User: The target is an antirestriction protein from Pantoea.

Target sequence: MQEMNQARFAEGDARMSFLPMLFSSDFLRSEVNVYHYAERFLEGYKGGFWEFVQLPNGGGFMQPPGKEYRFQNPENWTDMIVSAEAAGIILTALVLNHRSWMHSHHDQEELCAHFCERYEQLMVYADTHTEGGAVFRALD

Starting binder: MDKKETNKKLKKLVKLLKKLLKSDDDEDDDDLIKEIKELMSQVYKADPEDVIEFYKENVKDDISGPDLTNIFYSISEKVAFARKRERRR

This is the structural model for those sequences.
Amino acid sequence: MQEMNQARFAEGDARMSFLPMLFSSDFLRSEVNVYHYAERFLEGYKGGFWEFVQLPNGGGFMQPPGKEYRFQNPENWTDMIVSAEAAGIILTALVLNHRSWMHSHHDQEELCAHFCERYEQLMVYADTHTEGGAVFRALD
Amino acid sequence: MDKKETNKKLKKLVKLLKKLLKSDDDEDDDDLIKEIKELMSQVYKADPEDVIEFYKENVKDDISGPDLTNIFYSISEKVAFARKRERRR
Repeated sequence: MQEMNQARFAEGDARMSFLPMLFSSDFLRSEVNVYHYAERFLEGYKGGFWEFVQLPNGGGFMQPPGKEYRFQNPENWTDMIVSAEAAGIILTALVLNHRSWMHSHHDQEELCAHFCERYEQLMVYADTHTEGGAVFRALD
Repeated sequence: MDKKETNKKLKKLVKLLKKLLKSDDDEDDDDLIKEIKELMSQVYKADPEDVIEFYKENVKDDISGPDLTNIFYSISEKVAFARKRERRR
């Protein structure tokens, strides 16, 4: 499991199937939500080429381009500098959580369960990440 | 797919994507999303250079810019990937 804790960038076929793997049939709306959250919460974000990160325990997250960002959410008193990887974990987790609630509200039990599973897998990874404290604070 | 057909499909795709970007999360977008997905699958047959050219001329400076740019990068990558698989050597 130690060697399986390495996150890796999806390439080729894995990259082409990544979004359906992460977000199931809701992947188009979910992808859009990730970009909206990036624009809302990442200071100076201007779009670009995102990496898709596969997790050893299953699932993954979308990582914004660049090296680091100032993540700001006044609603939960969050204002901190995080790596692009940590920013991606935060944004993806926010979308997985938000969309899981939407699926529950609309009686889409299979989609809700899928998003909850992906959220749990991402939180397991975040718990072992050096920026885990920042991630969990942002998700408060 | 020729350049004229590519441009026609991409213009339609941009209109549909803008609708999705502006829609409320509470709305039922199933028909819109299905239409977008079908149109995207058709665009994957385009010449990657035509898709890039369309982006530069019609999307790059659009007011919905960052969101459309991100989606367009994803589309352009899939078009290029699909063309490479066809040309296997």

All structures and binding outcomes here are computed predictions, not measurements.

The first variant changes the binder's D to G at position 29, N to R at 70 and F to W at 81. On the target, D29 forms a salt bridge with R29, N70 touches Y35 and hydrogen-bonds to the G48 backbone, and F81 rests on D13 and M16. Does it lose or gain affinity?

Expert: Neither, by prediction, so the starting binder remains the template, the best design so far. R70 pairs with target E39, but G29 gives up a salt bridge and W81 keeps only target M16. Gains and losses may cancel.

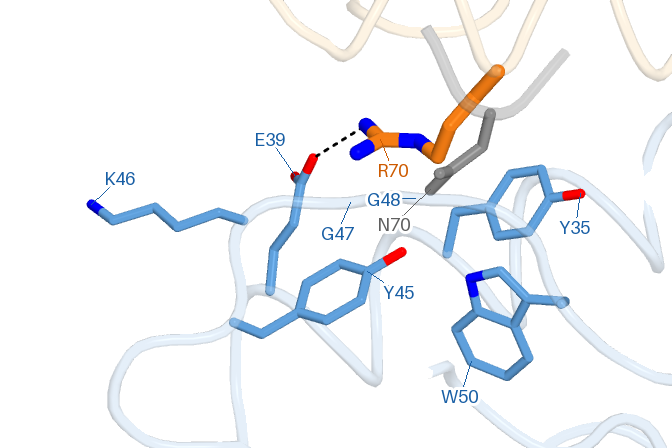
N to R at position 70 near target Y35 and E39, with the old side chain gray, the new one orange and target residues blue. Dashes in these pictures mark polar contacts in a single prediction; the discussion ignores those that don't recur across predictions.

User: In helix 4, S to V at position 74 and K to G at 78 replace residues that graze target E31 and M16, respectively. True or false: this variant and the template bind about equally?

Expert: False; it is predicted to bind better and becomes the template. V74 packs against target F52, while G78 hardly engages. A nonpolar group meeting an aromatic ring plausibly helps, though the two mutations are not tested separately.

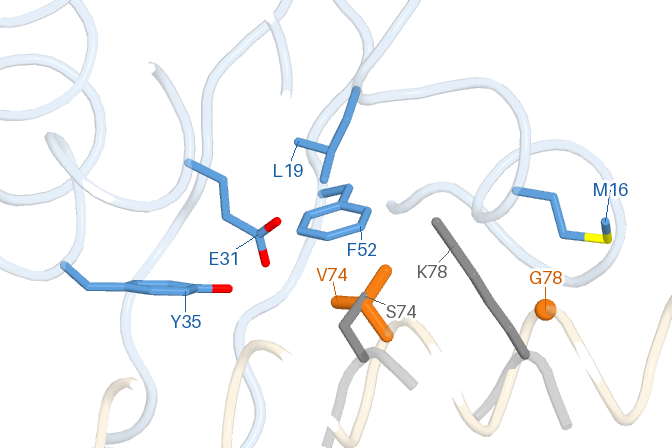
S to V at position 74 and K to G at 78, with target M16, E31 and F52.

User: Next come D to G at position 30, N to H at 70 and F to W at 81. D30 has no steady partner, N70 hydrogen-bonds to target Y45 and G48, and F81 touches target G12 and M16. Do they help or hurt?

Expert: They hurt predicted binding. The variant cannot be placed reliably on the target, so no contacts explain why.

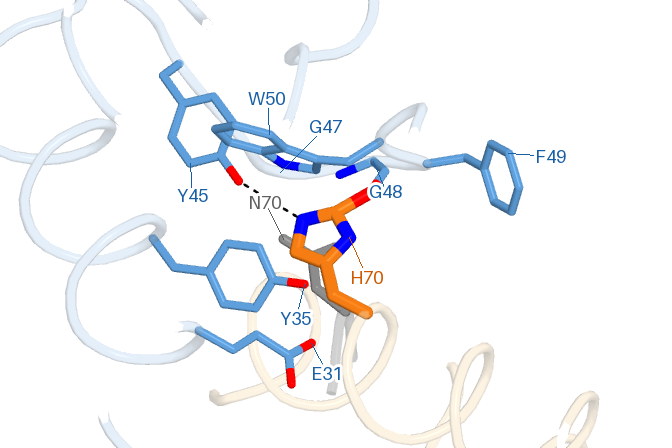
N to H at position 70, with target Y35, Y45 and G48.

User: Take D to S at position 2, D to L at 29, D to H at 67 and K to R at 84. D29 now skims target R29, D67 lies against target Y35 near E39, and the other two lack steady contacts. Could this cost some grip?

Expert: No, the modelled grip tightens, and this becomes the template. H67 keeps target Y35 and hydrogen-bonds to E39. Target R29 gains packing from L29 and backbone hydrogen bonds from binder D25 and E27. Relieving repulsion between two acids may contribute, but no mutation is isolated.

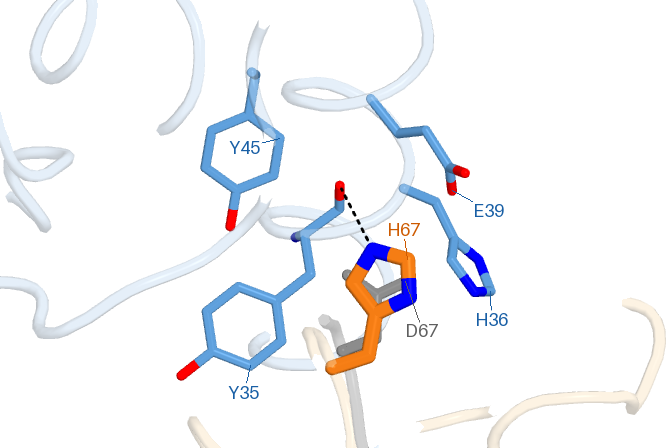
D to H at position 67, with target Y35 and E39.

User: In helix 4, consider Y to Q at position 73, S to I at 76 and R to A at 88. Only Y73 has a steady contact, with target F49. Is affinity lost or gained?

Expert: Predicted affinity is gained, and all three mutations carry forward. None of the new side chains holds the target steadily, though binder I33 picks up target L28 and H67 bonds to target Y45. The benefit may be indirect.

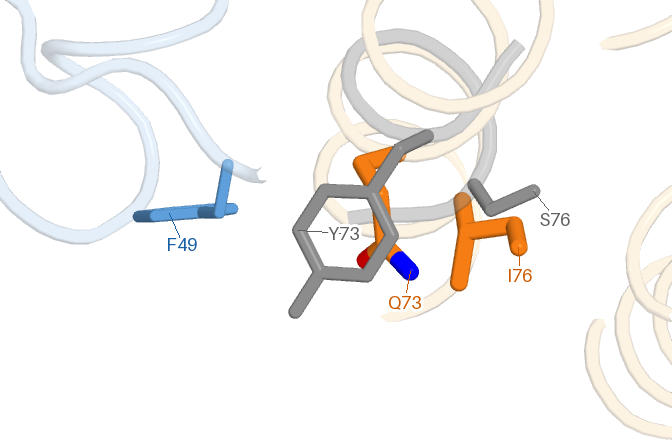
Y to Q at position 73 and S to I at 76, with target F49.

User: Now try D to T at position 25, N to Y at 70, G to K at 78 and F to Y at 81. On the target, D25 bonds to R29, N33, H98 and R99, N70 bonds to the G48 and W50 backbone, G78 grazes M16, and F81 touches D13. Binding stays about equal: true or false?

Expert: False; it is predicted to be far worse, with no dependable bound arrangement. Disrupting the polar networks of binder D25 and N70 is a possible cause.

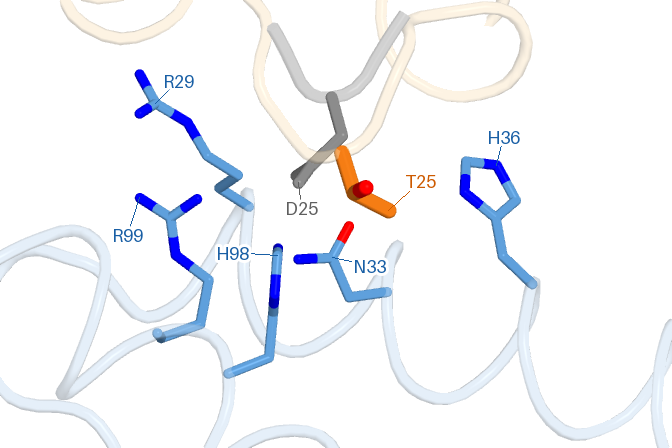
D to T at position 25, with target N33, H98 and R99.

User: Another variant has S to Q at position 23, K to F at 37, N to H at 70 and V to I at 74. On the target, S23 skims H36, K37 bonds to the S25 backbone and lies along F27 and L28, N70 holds G48 and W50, and V74 meets F52. Help or harm?

Expert: Harm, in the prediction. F37 keeps the packing but cannot donate lysine's hydrogen bond, and H70 gains aromatic neighbours but loses the bond to target G48. Those backbone bonds may matter more than added bulk.

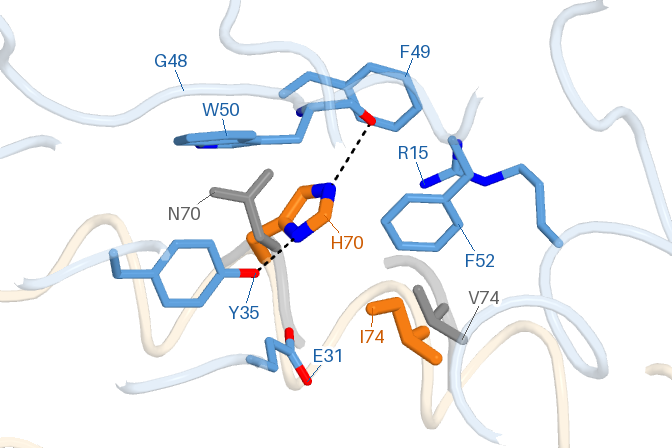
N to H at position 70 and V to I at 74, with target Y35, W50 and F52.

User: Could E to W at position 27, I to A at 33 and H to K at 67 loosen the grip? E27's backbone bonds to target R29, I33 sits against target L28 and R29, and H67 contacts target Y35, E39 and Y45.

Expert: Yes, the predicted grip loosens greatly, and no reliable placement emerges. Alanine may leave a hydrophobic gap, and lysine may fit poorly where a ring meets two tyrosines.

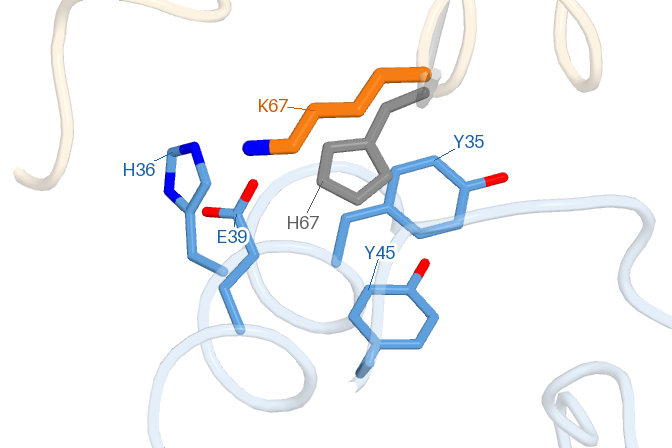
H to K at position 67, overlaid on the template's pose, with target Y35, E39 and Y45.

User: What about N to W at position 70 with E to Y at 77? N70 bonds to the target backbone at G48 and W50, and E77 forms a salt bridge with target R15. Does affinity fall or rise?

Expert: Computed affinity falls sharply. W70 lies against target L28, E31 and Y35 without either of those bonds, and Y77 touches R15 without pairing charges. Large rings seem a poor exchange for these polar links.

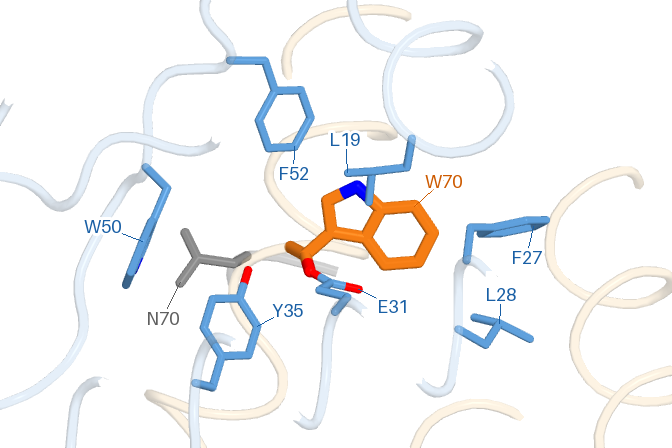
N to W at position 70, with target L28, E31, Y35 and W50.

User: Consider D to E at position 26 and I to A at 33. D26 only brushes target R29, while I33 leans on target L28 and R29. Is it true that binding stays about the same?

Expert: No, predicted binding is far worse, without a trustworthy pose. The recurring alanine suggests that position 33 needs isoleucine's bulk, although it never changes alone.

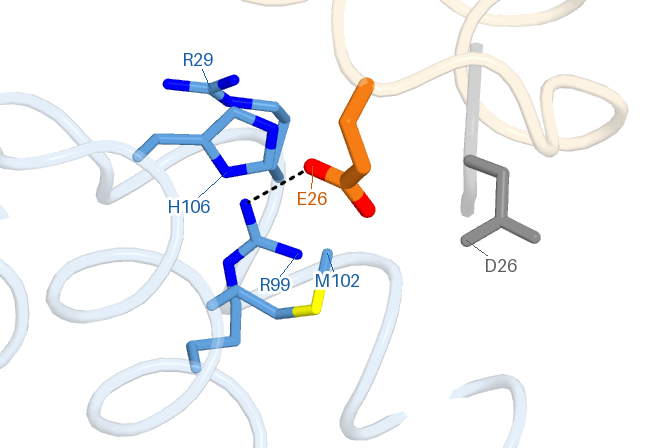
D to E at position 26, with target R29 and R99.

User: Do D to K at position 24 and H to N at 67 help or hurt? D24 skims target R29, and H67 rests against target Y35, E39 and Y45.

Expert: They hurt modelled binding. K24 remains peripheral. N67 hydrogen-bonds to target E39 and Y45 but packs only against Y35, suggesting that histidine's ring offers something beyond hydrogen bonds.

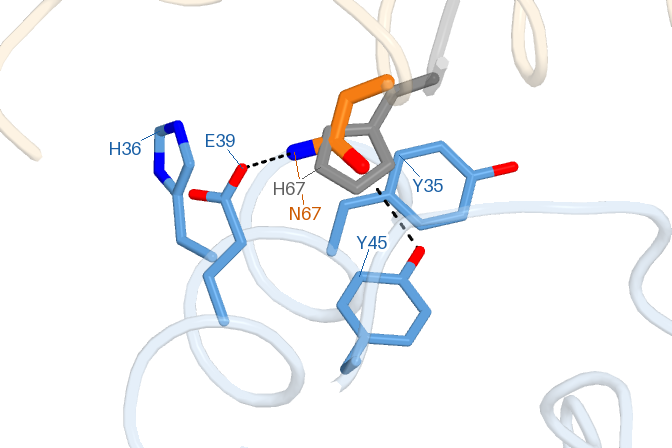
H to N at position 67, with target Y35, E39 and Y45.

User: Next are L to T at position 21, E to V at 27 and K to R at 37. L21 touches target V32, E27's backbone bonds to target R29, and K37 holds target S25, F27 and L28. Might the grip suffer?

Expert: Yes, it is predicted to weaken greatly. T21 and V27 preserve their contacts, but R37 keeps only the bond to target S25. Binder I33 also leaves target L28, and H67 leaves target Y45. Lost packing is a likely contributor, even with the positive charge at 37 conserved.

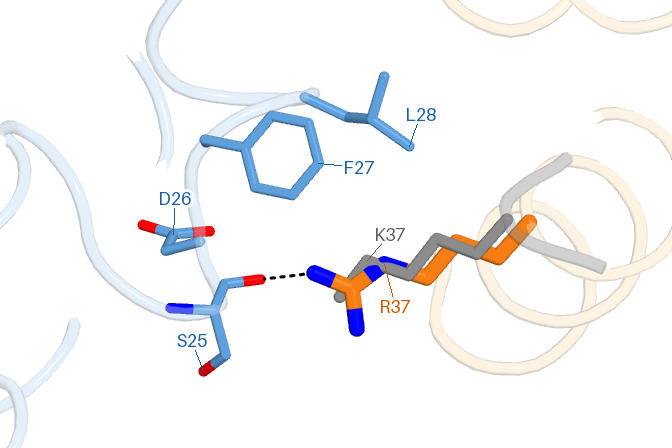
K to R at position 37, with target S25, F27 and L28.

User: Take L to R at position 21, K to R at 37 and F to L at 81. L21 contacts target V32 and H36, K37 covers target F27 and L28, and F81 meets target D13. Is affinity gained or lost?

Expert: Much predicted affinity is lost. R21 trades its contacts for target Y35 and a salt bridge with E39, R37 again sheds its packing, and L81 scarcely reaches D13. The new charge pair apparently cannot replace the hydrophobic contacts.

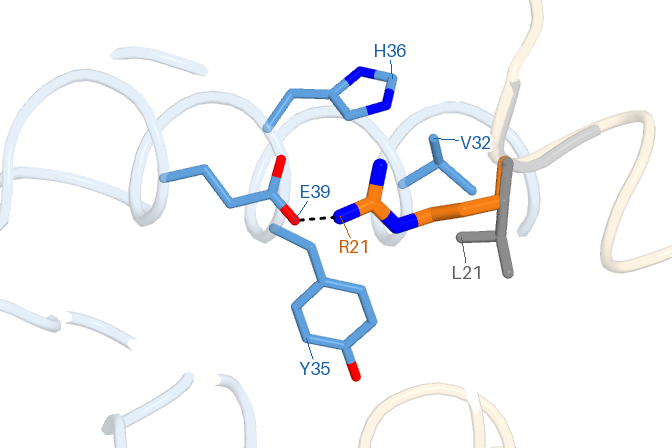
L to R at position 21, with target V32, Y35 and E39.

User: Now come D to N at position 25, L to Q at 29, I to V at 33 and P to L at 66. D25 bonds to target R29, N33, H98 and R99, L29 and I33 lie on target R29, I33 also meets L28, and P66 grazes target K46 and G47. About equal binding: true or false?

Expert: False; computed binding is far worse. Q29 keeps target R29 and L66 meets G47, but N25 loses the whole network and V33 hardly engages. Binder D26 and D30 form new salt bridges, seemingly too little to offset the missing charge at 25 and bulk at 33.

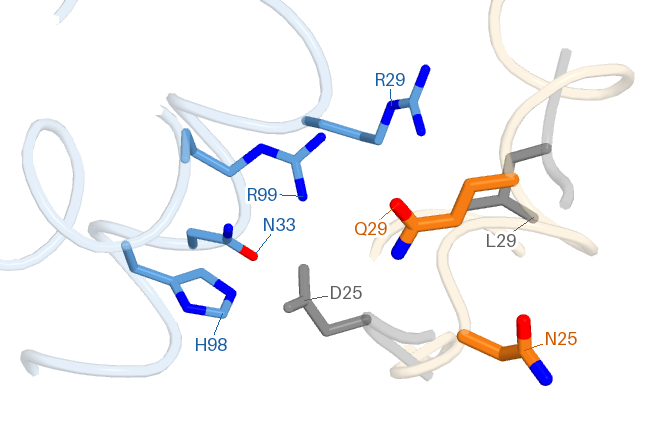
D to N at position 25 and L to Q at 29, with target R29, N33, H98 and R99.

User: Do I to K at position 63 and R to K at 87 help or hurt? Neither old residue has a lasting target contact.

Expert: They help, by prediction, and this becomes the template. Neither lysine engages the target steadily, so the contacts do not explain the gain.

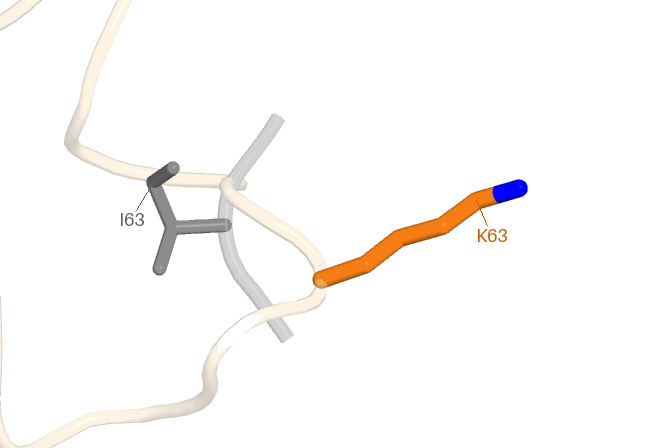
I to K at position 63, with no target residue near enough to draw.

User: Could N to R at position 70 and E to Q at 77 cost some grip? Here N70 touches target Y35 and bonds to the G48 backbone, while E77 pairs with target R15.

Expert: Yes, the modelled grip loosens greatly. R70 bonds to target Y45 instead of G48, and Q77 replaces the salt bridge with a hydrogen bond. Asparagine's short amide may suit that stretch of backbone better, though the two effects cannot be separated.

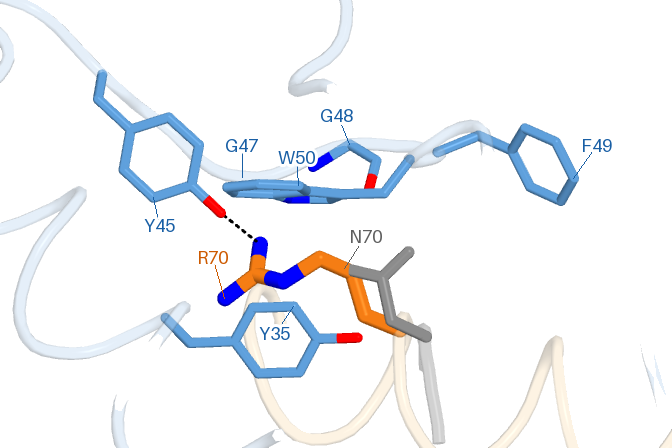
N to R at position 70, with target Y35, Y45, G48 and W50.

User: Try M to I at position 40 and H to D at 67. M40 brushes target L28, and H67 contacts target Y35, E39 and Y45. Which way does affinity move?

Expert: Predicted affinity drops steeply. Neither new residue holds the target, and binder L20 loses target L28 and V32. Returning an acid to the neighbourhood of target E39 probably brings repulsion.

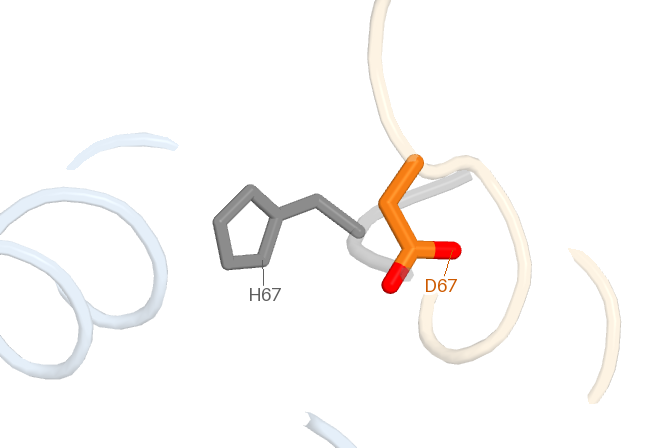
H to D at position 67, with the template overlaid on the variant's pose and no target residue near enough to draw.

User: This variant combines M to I at position 40 with A to K at 80 and R to Q at 89. M40 skims target L28, and the others have no steady partners. True or false: it binds about as well as the template?

Expert: False; it is predicted to bind better and becomes the template. None of the new residues makes a lasting contact, and binder E77 exchanges its salt bridge with target R15 for packing against G12, leaving the gain unexplained. Since I40 is tolerated here, D67 is the likelier cause of the previous loss.

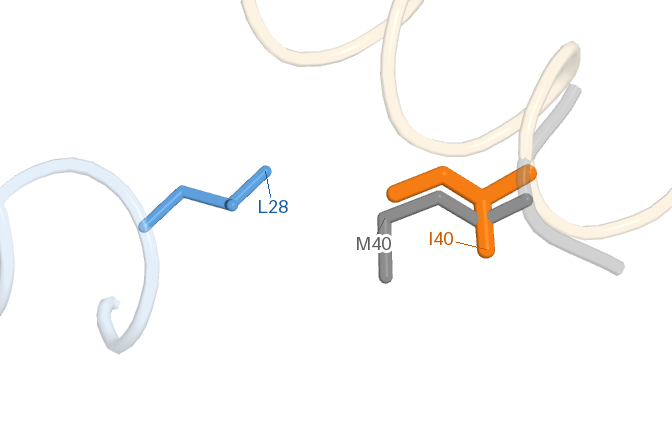
M to I at position 40, with target L28.

User: Do L to A at position 21, E to S at 27, D to A at 62 and V to T at 74 help or hurt? L21 holds target V32 and H36, E27's backbone bonds to target R29, D62 grazes target G48, and V74 meets target F52.

Expert: They hurt predicted binding badly. S27 keeps the backbone bond, but A21 scarcely reaches the target, and A62 and T74 have no steady contact. Shrinking one hydrophobic side chain and making another polar plausibly accounts for much of the loss.

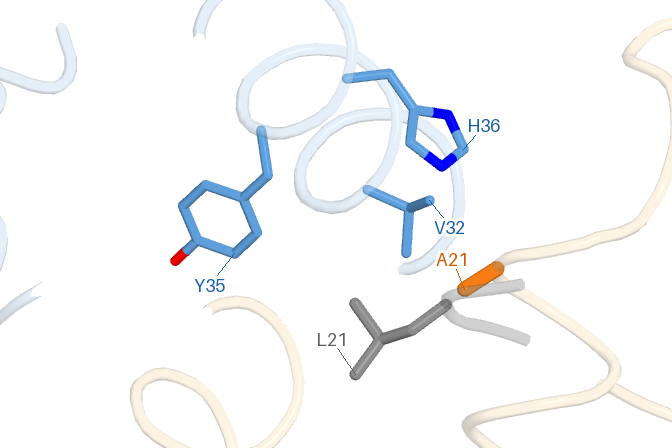
L to A at position 21, with target V32 and H36.

User: Which design is best overall?

Expert: The template that adds I40, K80 and Q89, which is predicted to bind far better than the starting binder, with a confidently modelled interface.

Final binder: MSKKETNKKLKKLVKLLKKLLKSDDDEDLDDLIKEIKELISQVYKADPEDVIEFYKENVKDDKSGPHLTNIFQVIIEGVKFARRREKAQ

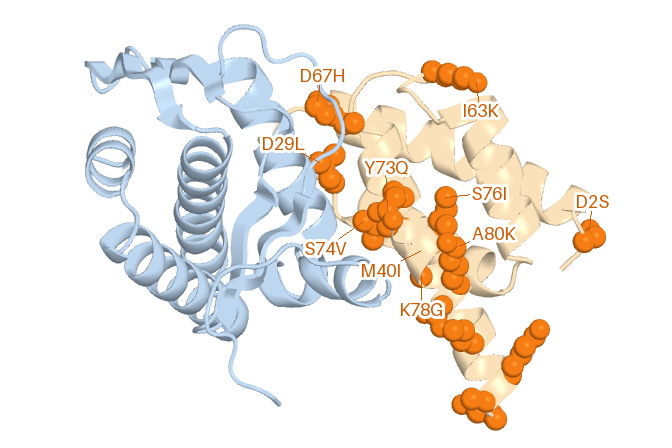
The final complex, with the target pale blue, the binder pale orange and side chains that differ from the start as orange spheres.

User: What does this target want from a binder?

Expert: The predictions favor nonpolar contact with target L28 and V32, supplied by binder L20, L21 and I36, and valine at 74 against target F52. Lysine at 37 offers both packing and a bond to the target backbone. Isoleucine at 33 seems worth keeping, although it has no steady contact in the final model.

They also favor three polar anchors: aspartate at 25 for target N33, H98 and R99, histidine at 67 for target Y35, E39 and Y45, and asparagine at 70 for the target backbone at G48 and W50. Around these, binder E27 and L29 hold target R29, Q73 meets target R15, and F81 and R84 meet target D13.

Mutations always come in groups here, so each preference is an inference. With that caution, the predictions argue against larger residues at 70, an acid at 67, a neutral residue at 25, arginine at 37, and smaller or more polar side chains at 21, 33 and 74.